# Side-chain changes in a minibinder against a YCII-related domain

The target was a YCII-related domain-containing protein from Actinomycetota, and the sequence used may represent a single domain of it. The binding site was mostly helical, a patch of nonpolar side chains accompanied by polar and charged ones.

Target sequence: MKYVVLIYGNPQSRKAWEGMSDEQRAAGLALYQQLNDDLDASGERIVSERLAFPELAKRVGPLATDGPFAEAKEFLAGFYLLDCESEERALEVARRIPEASFGVVEVRPVMGLHGPEL

Starting minibinder, 78 residues: KKITQKRAPTIFYLAMKYLIYGKEPNEELEKLLNSLIKKVVSGKFVKPDDPDFVEDEEDEKIDKQIEKAEKLLEEAFQ

Backbone model:
């Protein structure tokens, strides 16, 4: 079954990452790399990417403007698309995301147009 | 020096927590966290069942350093 793991940023977490030393940043990236390597070995990682900050976002619609999709405090910072045996396994994976202890990580099942696995 | 997958996440969490919630500089805490972060960066990640990994006095020292960092962080949050 497919699950999306959504990693949100907020002003505090963004400030923390921007204030990190090179070594602190390297430690965080090493955790992500180890997670990615493990998920590639198990075949569970379909794709994952880090997204640009909201300043580079473009809104689409009749009155399209540059900037964040909304005036929200939170923004989507990255994601994983996983192929896991169960929701329990997807949650286990999500807990390994370095920011997960700060409550900024969400797991959602992929429903497709006709429901799950269509 | 090898580091387990268990310790590295905790060390990074404490460093990030200090950056997010720390109200003022704490030189003792910063030195301790930087020392622990160096062990994560320079260490090799080791799975719990790695036959070549044996916990030793250095690992116990790292655990005590983690406990001390946790205590100092609690004091910083008063």
């Amino acid at each position: 079954m497919k699950y999306v793991v959504l990693i949100y940023g907020n002003p505090q977490s963004r400030k923390a990452w921007e204030g990190m030393s090179d070594e602190q940043r390297a430690a965080g990236l090493a955790l992500y790399q180890q997670l990615n390597d493990d998920l590639d070995a198990s075949g569970e990682r379909i794709v994952s990417e880090r997204l640009a900050f909201p300043e580079l976002a473009k809104r689409v619609g009749p009155l399209a403007t540059d900037g964040p999709f909304a005036e929200a405090k939170e923004f989507l910072a990255g994601f994983y698309l996983l192929d896991c045996e169960s929701e329990e396994r997807a949650l286990e994976v999500a807990r390994r995301i370095p920011e997960a202890s700060f409550g900024v990580v969400e797991v959602r099942p992929v429903m497709g147009l006709h429901g799950p696995e269509l | 020096k090898k580091i387990t997958q268990k310790r590295a996440p905790t060390i990074f969490y404490l460093a990030m927590k200090y950056l997010i919630y720390g109200k003022e500089p704490n030189e003792e805490l910063e030195k301790l966290l930087n020392s622990l972060i160096k062990k994560v960066v320079s260490g090799k990640f080791v799975k719990p069942d790695d036959p070549d990994f044996v916990e030793d006095e250095e690992d116990e020292k790292i655990d005590k350093q983690i406990e001390k960092a946790e205590k100092l962080l609690e004091e910083a949050f008063q």

In the starting model, the binder's first helix laid F12 against target W17, M20, A27, G28, L31 and P98, while binder Y13, M16, I20 and Y21 gathered around target F102. The second helix covered target E23, Q24, A26 and A27, and a strand brought binder F45 up to target A30, L31 and Q34.

Nothing here was measured; both the structures and the effects on binding are computed predictions. Each trial mutated the best binder so far, called the current lead, and was compared with it.

## Trial 1: I20→V/F45→L

Predicted binding after I20→V/F45→L was essentially unchanged, and the starting design remained the current lead. On the first helix, the shorter valine kept target Q12 and F102 but no longer reached A16. On the strand, leucine kept target L31 and Q34 and gave up A30. Binder M16 also drew away from target S13 and A16, while binder Q5 gained a hydrogen bond to target R96. Taken together, these smaller hydrophobic residues seemed tolerated.

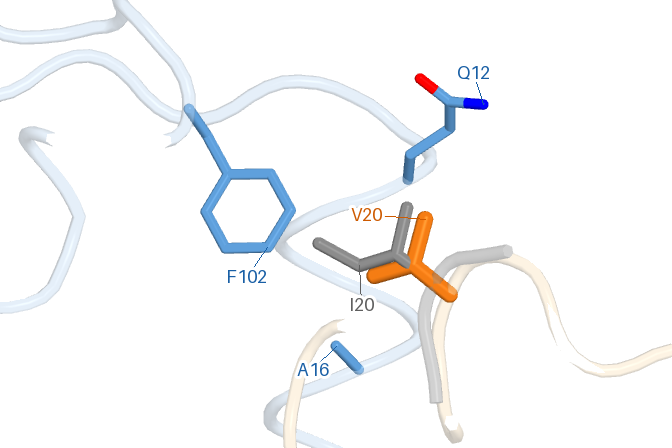
Binder I20→V beside target Q12, A16 and F102, with the old side chain in gray, the new one in orange and the target residues in blue. Each close-up shows one of several predicted models, with close polar atoms joined by dashes; the description keeps to bonds found in a majority of the models.

## Trial 2: I20→M

For the I20→M variant, predicted affinity rose, and it became the current lead. Methionine still met target Q12 and F102 but exchanged A16 for S13. Binder Y21 now reached target Q12 and binder N34 hydrogen-bonded to target Q24, although binder M16 lost target A16. A longer, unbranched side chain may follow this surface more easily than isoleucine can.

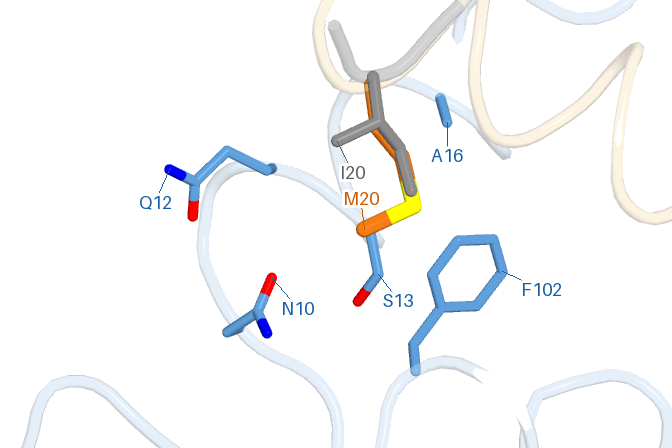
Binder I20→M with target N10, Q12, S13, A16 and F102.

## Trial 3: F12→Q/V40→E

In the prediction, F12→Q/V40→E severely compromised binding, and the pair was dropped. Binder F12 had filled the nonpolar patch around target M20, L31 and P98, and binder V40 had rested on target A27. The variant could not be placed reliably on the target, so there were no new contacts to read. Burying an amide or a carboxylate against nonpolar groups is generally costly, and either mutation could have been responsible.

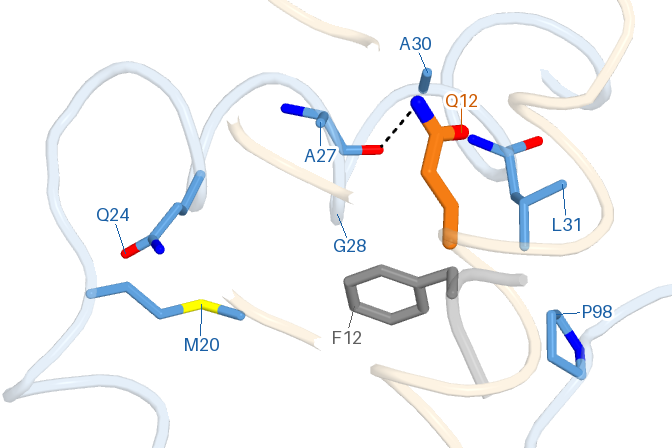
Binder F12→Q with target residues including M20, A27, G28, L31 and P98.

## Trial 4: Y13→I/M16→G

Modelled binding after Y13→I/M16→G was greatly reduced, so the current lead stood. Binder Y13 had lain against target S101 and F102, and binder M16 had reached target S13, W17, M20, E99 and F102. Again, no trustworthy bound arrangement emerged. Glycine removes the whole methionine side chain and tends to destabilize a helix, a plausible cause that this double mutation could not isolate.

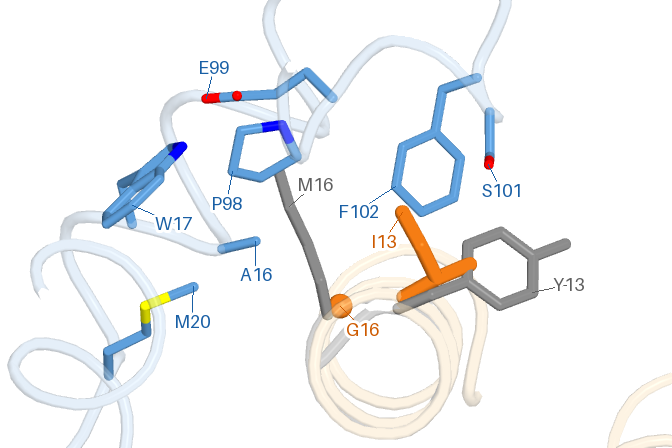
Binder Y13→I/M16→G laid onto the earlier design's pose, near target residues including W17, M20, S101 and F102.

## Trial 5: F12→M

For the F12→M variant, computed affinity fell sharply, and it was not kept. Methionine still touched target M20, A27, G28 and L31, but not W17 or P98. Binder M16 also lost target S13, and the hydrogen bond from binder N34 to target Q24 disappeared. Hydrophobicity alone was apparently not enough here, perhaps because a flexible chain cannot present the flat, rigid face of a ring.

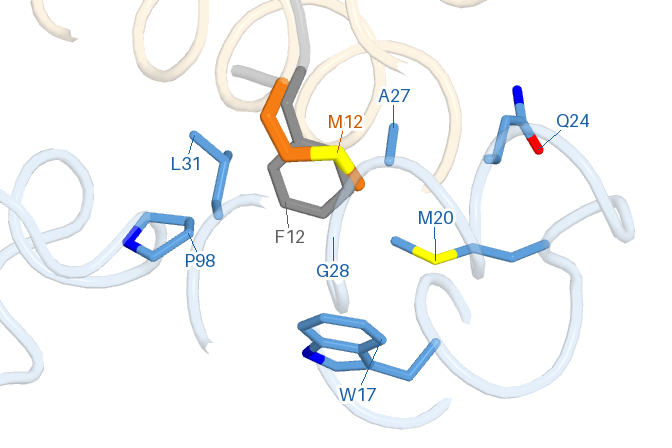
Binder F12→M with target residues including W17, M20, G28, L31 and P98.

## Trial 6: K38→A

K38→A appeared neutral for predicted binding, leaving the current lead in place. The lysine, on the binder's second helix, had leaned on target E23, which alanine only grazed. Opposite charges can look like an important pairing, but this one seemed to contribute little, as is common where water competes for both.

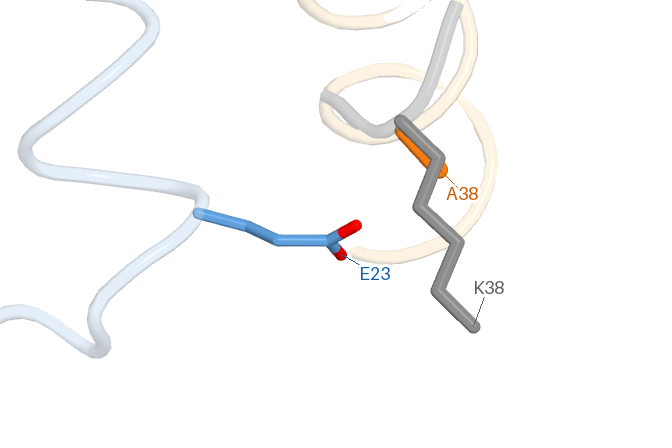
Binder K38→A opposite target E23.

## Trial 7: Y13→G/F45→I

Predicted binding after Y13→G/F45→I improved, and both mutations joined I20→M in the current lead. Glycine all but abandoned the tyrosine's contacts with target S101 and F102, whereas isoleucine preserved the strand's contacts with target A30, L31 and Q34. Binder F12 now reached target F102, binder Q5 met target R96, and binder M16 traded target E99 for A16. The hydrogen bond from binder N34 to target Q24 was lost.

Removing the tyrosine may have let the helix settle differently, or the β-branched isoleucine may have suited the strand. Neither was tested alone, so the credit could not be divided.

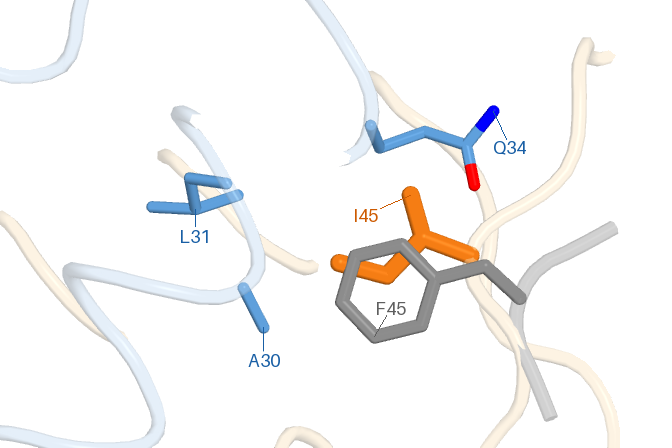
Binder F45→I against target A30, L31 and Q34.

## Trial 8: Y21→I

For the Y21→I variant, predicted affinity fell relative to the current lead, so tyrosine stayed. From the first helix, it had rested against target Q12, while isoleucine made no consistent contact with the target. The shorter, branched side chain probably lacked the reach.

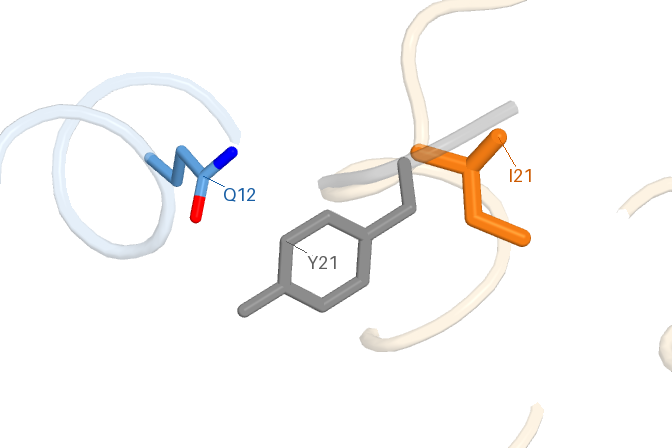
Binder Y21→I near target Q12.

## Trial 9: P9→Q

P9→Q boosted modelled binding and was carried into the current lead. Proline, on the first helix, had touched only target L31. Glutamine kept that contact, lay against target R96 and hydrogen-bonded to the backbone of target R95 and I97. Binder A8, K47 and P48 also gained contacts with target L31, D38 and R96, respectively, although binder Q5 lost a hydrogen bond to target D38. Glutamine probably suited this spot because its methylene groups could meet the leucine while its amide satisfied exposed main-chain groups.

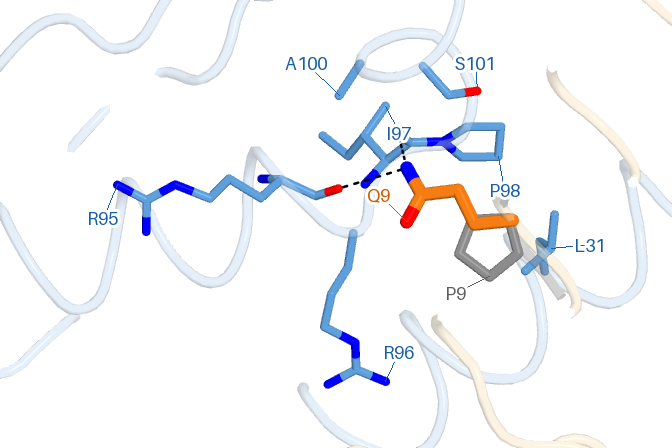
Binder P9→Q with target residues including L31, R95, R96 and I97.

## Trial 10: Q9→Y/M16→I

Computed binding after Q9→Y/M16→I was much weaker, and neither mutation was kept. Tyrosine retained the backbone hydrogen bonds to target R95 and I97, added one to S101 and lay against R96, P98 and S101, but it left L31. Isoleucine held target M20 and F102 while losing S13, A16 and W17, and binder P48 lost target R96. Thinner packing at position 16 was a plausible cause, though the bulky tyrosine could also have contributed.

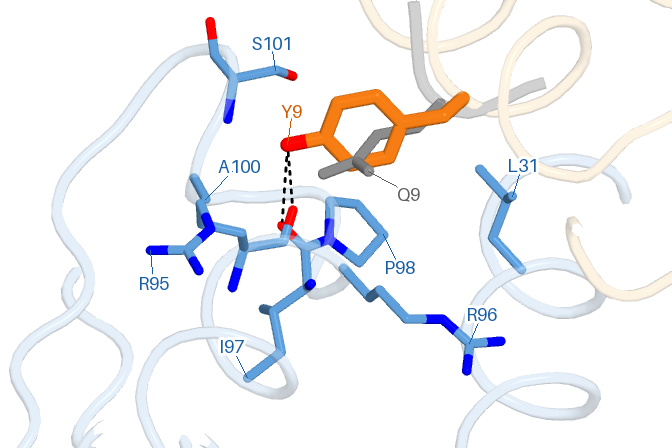
Binder Q9→Y with target residues including L31, R95, R96, I97, P98 and S101.

## Trial 11: I45→N

For the I45→N variant, expected affinity dropped, and isoleucine was retained. It had covered target A30, L31 and Q34, whereas asparagine only brushed A30 and Q34. Binder A8 lost target L31 as well. Since phenylalanine, leucine and isoleucine had all reached that target leucine, the strand position seemed to call for a sizeable nonpolar side chain.

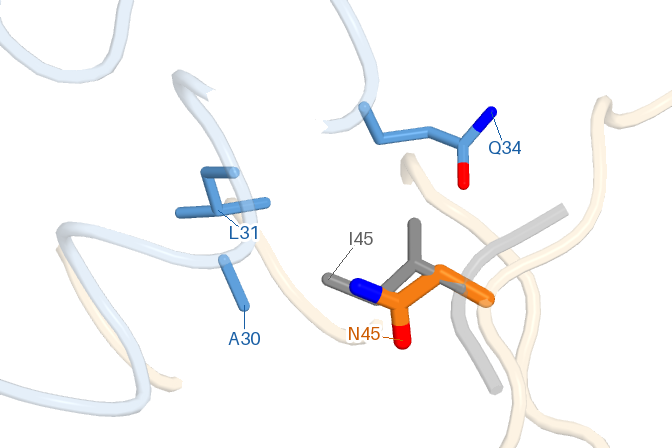
Binder I45→N beside target A30, L31 and Q34.

## Trial 12: F12→Y

F12→Y appeared to make little difference to predicted binding, so the current lead kept phenylalanine. Tyrosine maintained target M20, A27, G28, L31, P98 and F102, losing only W17. Binder Q9 gained target S101, while binder M16 lost target S13 and binder K17 lost its hydrogen bond to the target S101 backbone. With the ring preserved, the site apparently accommodated a hydroxyl without benefiting from it.

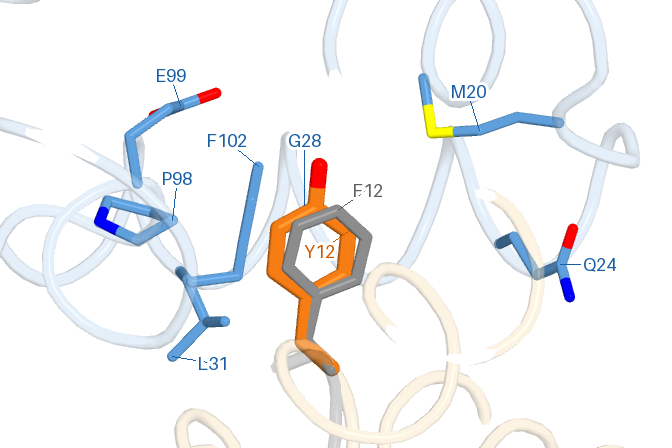
Binder F12→Y with target residues including M20, G28, L31, P98 and F102.

## Trial 13: F12→H

Modelled binding after F12→H was about the same, and the current lead did not change. The smaller ring met target A27, G28, L31 and F102 but not W17, M20 or P98, and binder M16 lost target S13 and W17.

Histidine thus gave up the target W17 and P98 contacts that methionine had lost in trial 5, without the penalty, so those losses alone did not explain the earlier result. A flat aromatic ring looked like the important feature, with the caveat that methionine had been tested in an earlier lead.

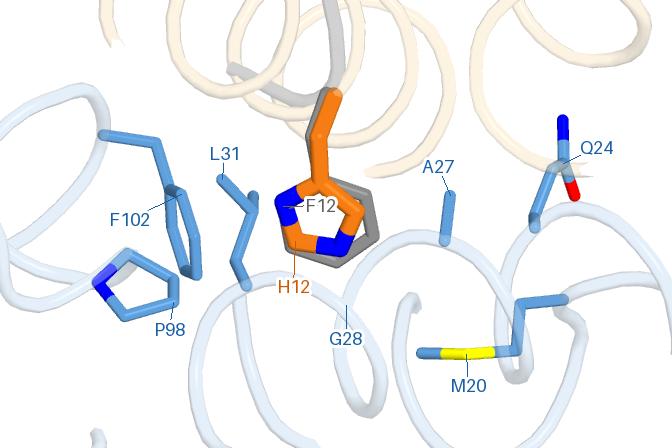
Binder F12→H with target residues including A27, G28, L31 and F102.

## Trial 14: M16→R

For the M16→R variant, predicted affinity fell steeply, and methionine stayed. Arginine touched target M20 and F102 but lost S13, A16 and W17. Binder F12 also lost target W17 and F102, and binder K17 no longer bonded to the target S101 backbone. New hydrogen bonds from the binder M20 backbone to target Q12 and from binder K44 to target Q34 did not compensate. A large charged group probably fitted this mostly nonpolar recess poorly and disturbed its neighbours.

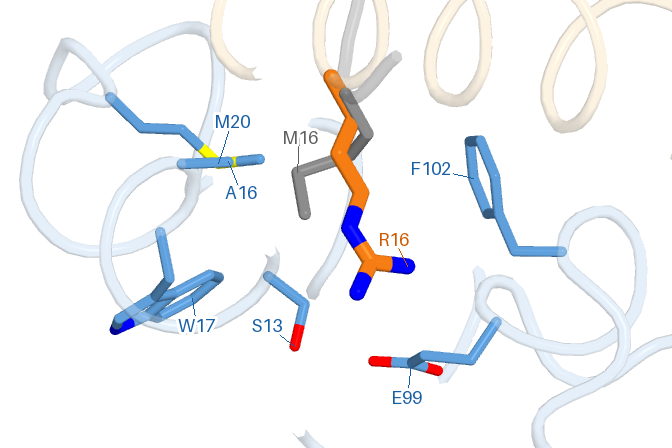
Binder M16→R with target S13, A16, W17, M20, E99 and F102.

## Trial 15: V40→F

V40→F weakened computed binding and was set aside. Like valine, the larger side chain on the second helix touched only target A27. Binder N34 regained its hydrogen bond to target Q24, but binder A8 and Q9 both lost target L31. The extra bulk may have shifted the binder enough to loosen packing on the other helix.

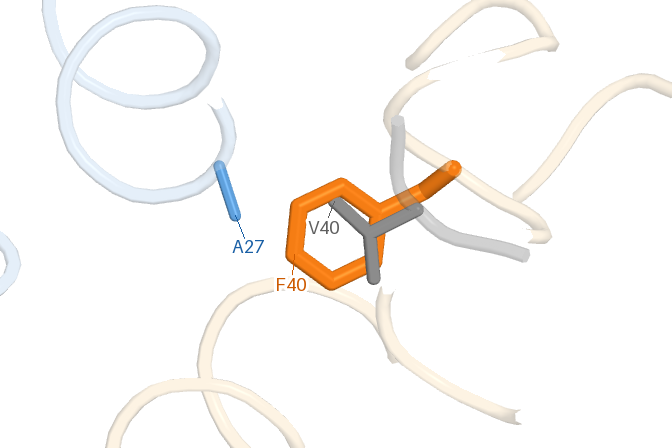
Binder V40→F facing target A27.

## Trial 16: A8→K/Q9→I

Predicted binding after A8→K/Q9→I was greatly reduced, and the pair was discarded. Lysine still touched target L31, as alanine had. Isoleucine kept target L31 and R96, but its side chain could not make glutamine's hydrogen bonds to the target R95 and I97 backbone. Binder I45 also lost target A30 and L31, and binder K47 lost target D38. Losing the polar anchor was a reasonable explanation, although the lysine's share remained unknown.

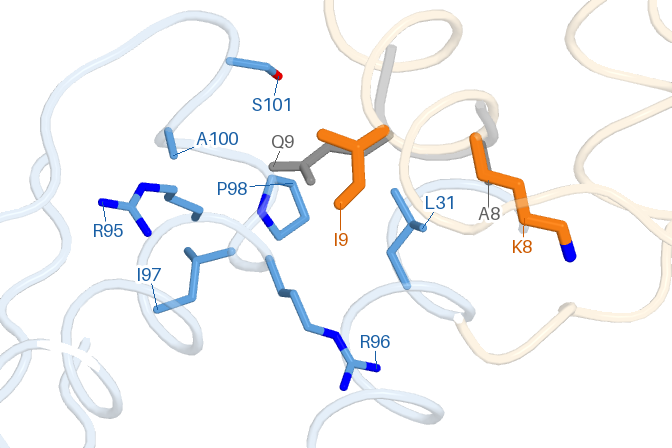
Binder A8→K/Q9→I with target residues including L31, R95, R96 and I97.

## Trial 17: K38→F

For the K38→F variant, modelled affinity stayed level, and the current lead kept its lysine. Phenylalanine made only glancing contact with target E23, the lysine's partner. With alanine and a large aromatic residue both neutral, this position seemed to add little to the interface.

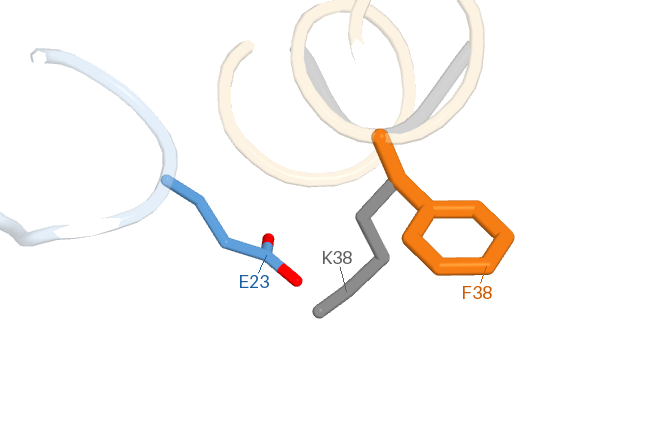
Binder K38→F opposite target E23.

## Trial 18: P25→E

P25→E appeared neutral for predicted binding and was not adopted. The residue lay in a binder loop, and neither proline nor glutamate engaged the target consistently. The added charge and backbone freedom were presumably too far from the interface to matter.

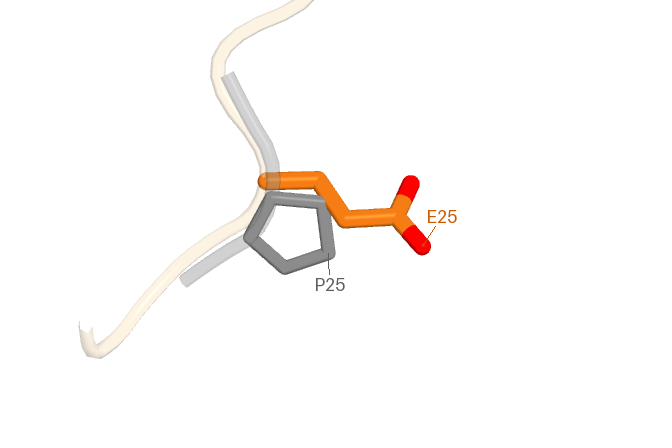
Binder P25→E, with no target residue close enough to be drawn.

## The final design

The best design was the one from trial 9, carrying P9→Q/Y13→G/I20→M/F45→I. It was predicted to bind far better than the starting design, and its interface was modelled with confidence.

Final sequence: KKITQKRAQTIFGLAMKYLMYGKEPNEELEKLLNSLIKKVVSGKIVKPDDPDFVEDEEDEKIDKQIEKAEKLLEEAFQ

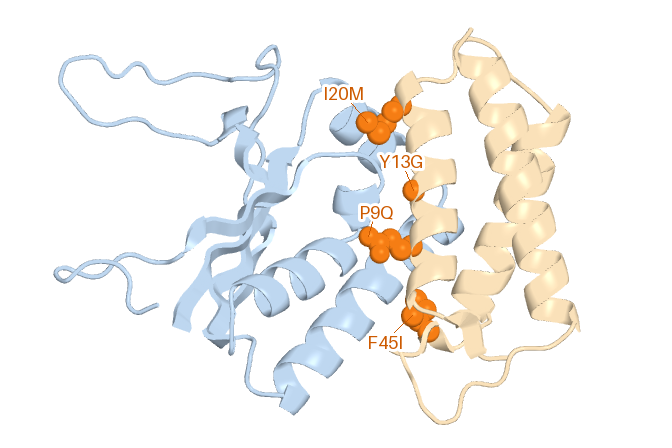
The whole final complex, with the target in pale blue, the binder in pale orange and the side chains that differ from the start as orange spheres.

## What this target wants from a binder

The predictions favored an interface carried by the binder's first helix. Position 12 did best with an aromatic ring over target G28 and L31, whether phenylalanine, tyrosine or histidine. Position 16 favored methionine, reaching among target S13, A16, W17, M20 and F102, and position 9 favored glutamine, bonded to the backbone of target R95 and I97.

Around that core, the models preferred binder M20 and Y21 beside target Q12, a compact valine at binder position 40 over target A27, and a hydrophobic residue such as isoleucine at binder position 45 against target L31. The binder's tyrosine at 13 was dispensable, at least alongside F45→I, and positions 25 and 38 tolerated the changes tried.

The predictions argued against replacing the ring at binder position 12 with a flexible chain, putting arginine at 16, shortening 21, enlarging 40 or making 45 small and polar. Smaller residues at 16, isoleucine or tyrosine at 9, lysine at 8 and glutamate at 40 also looked unfavorable, though these were seen only in double mutations.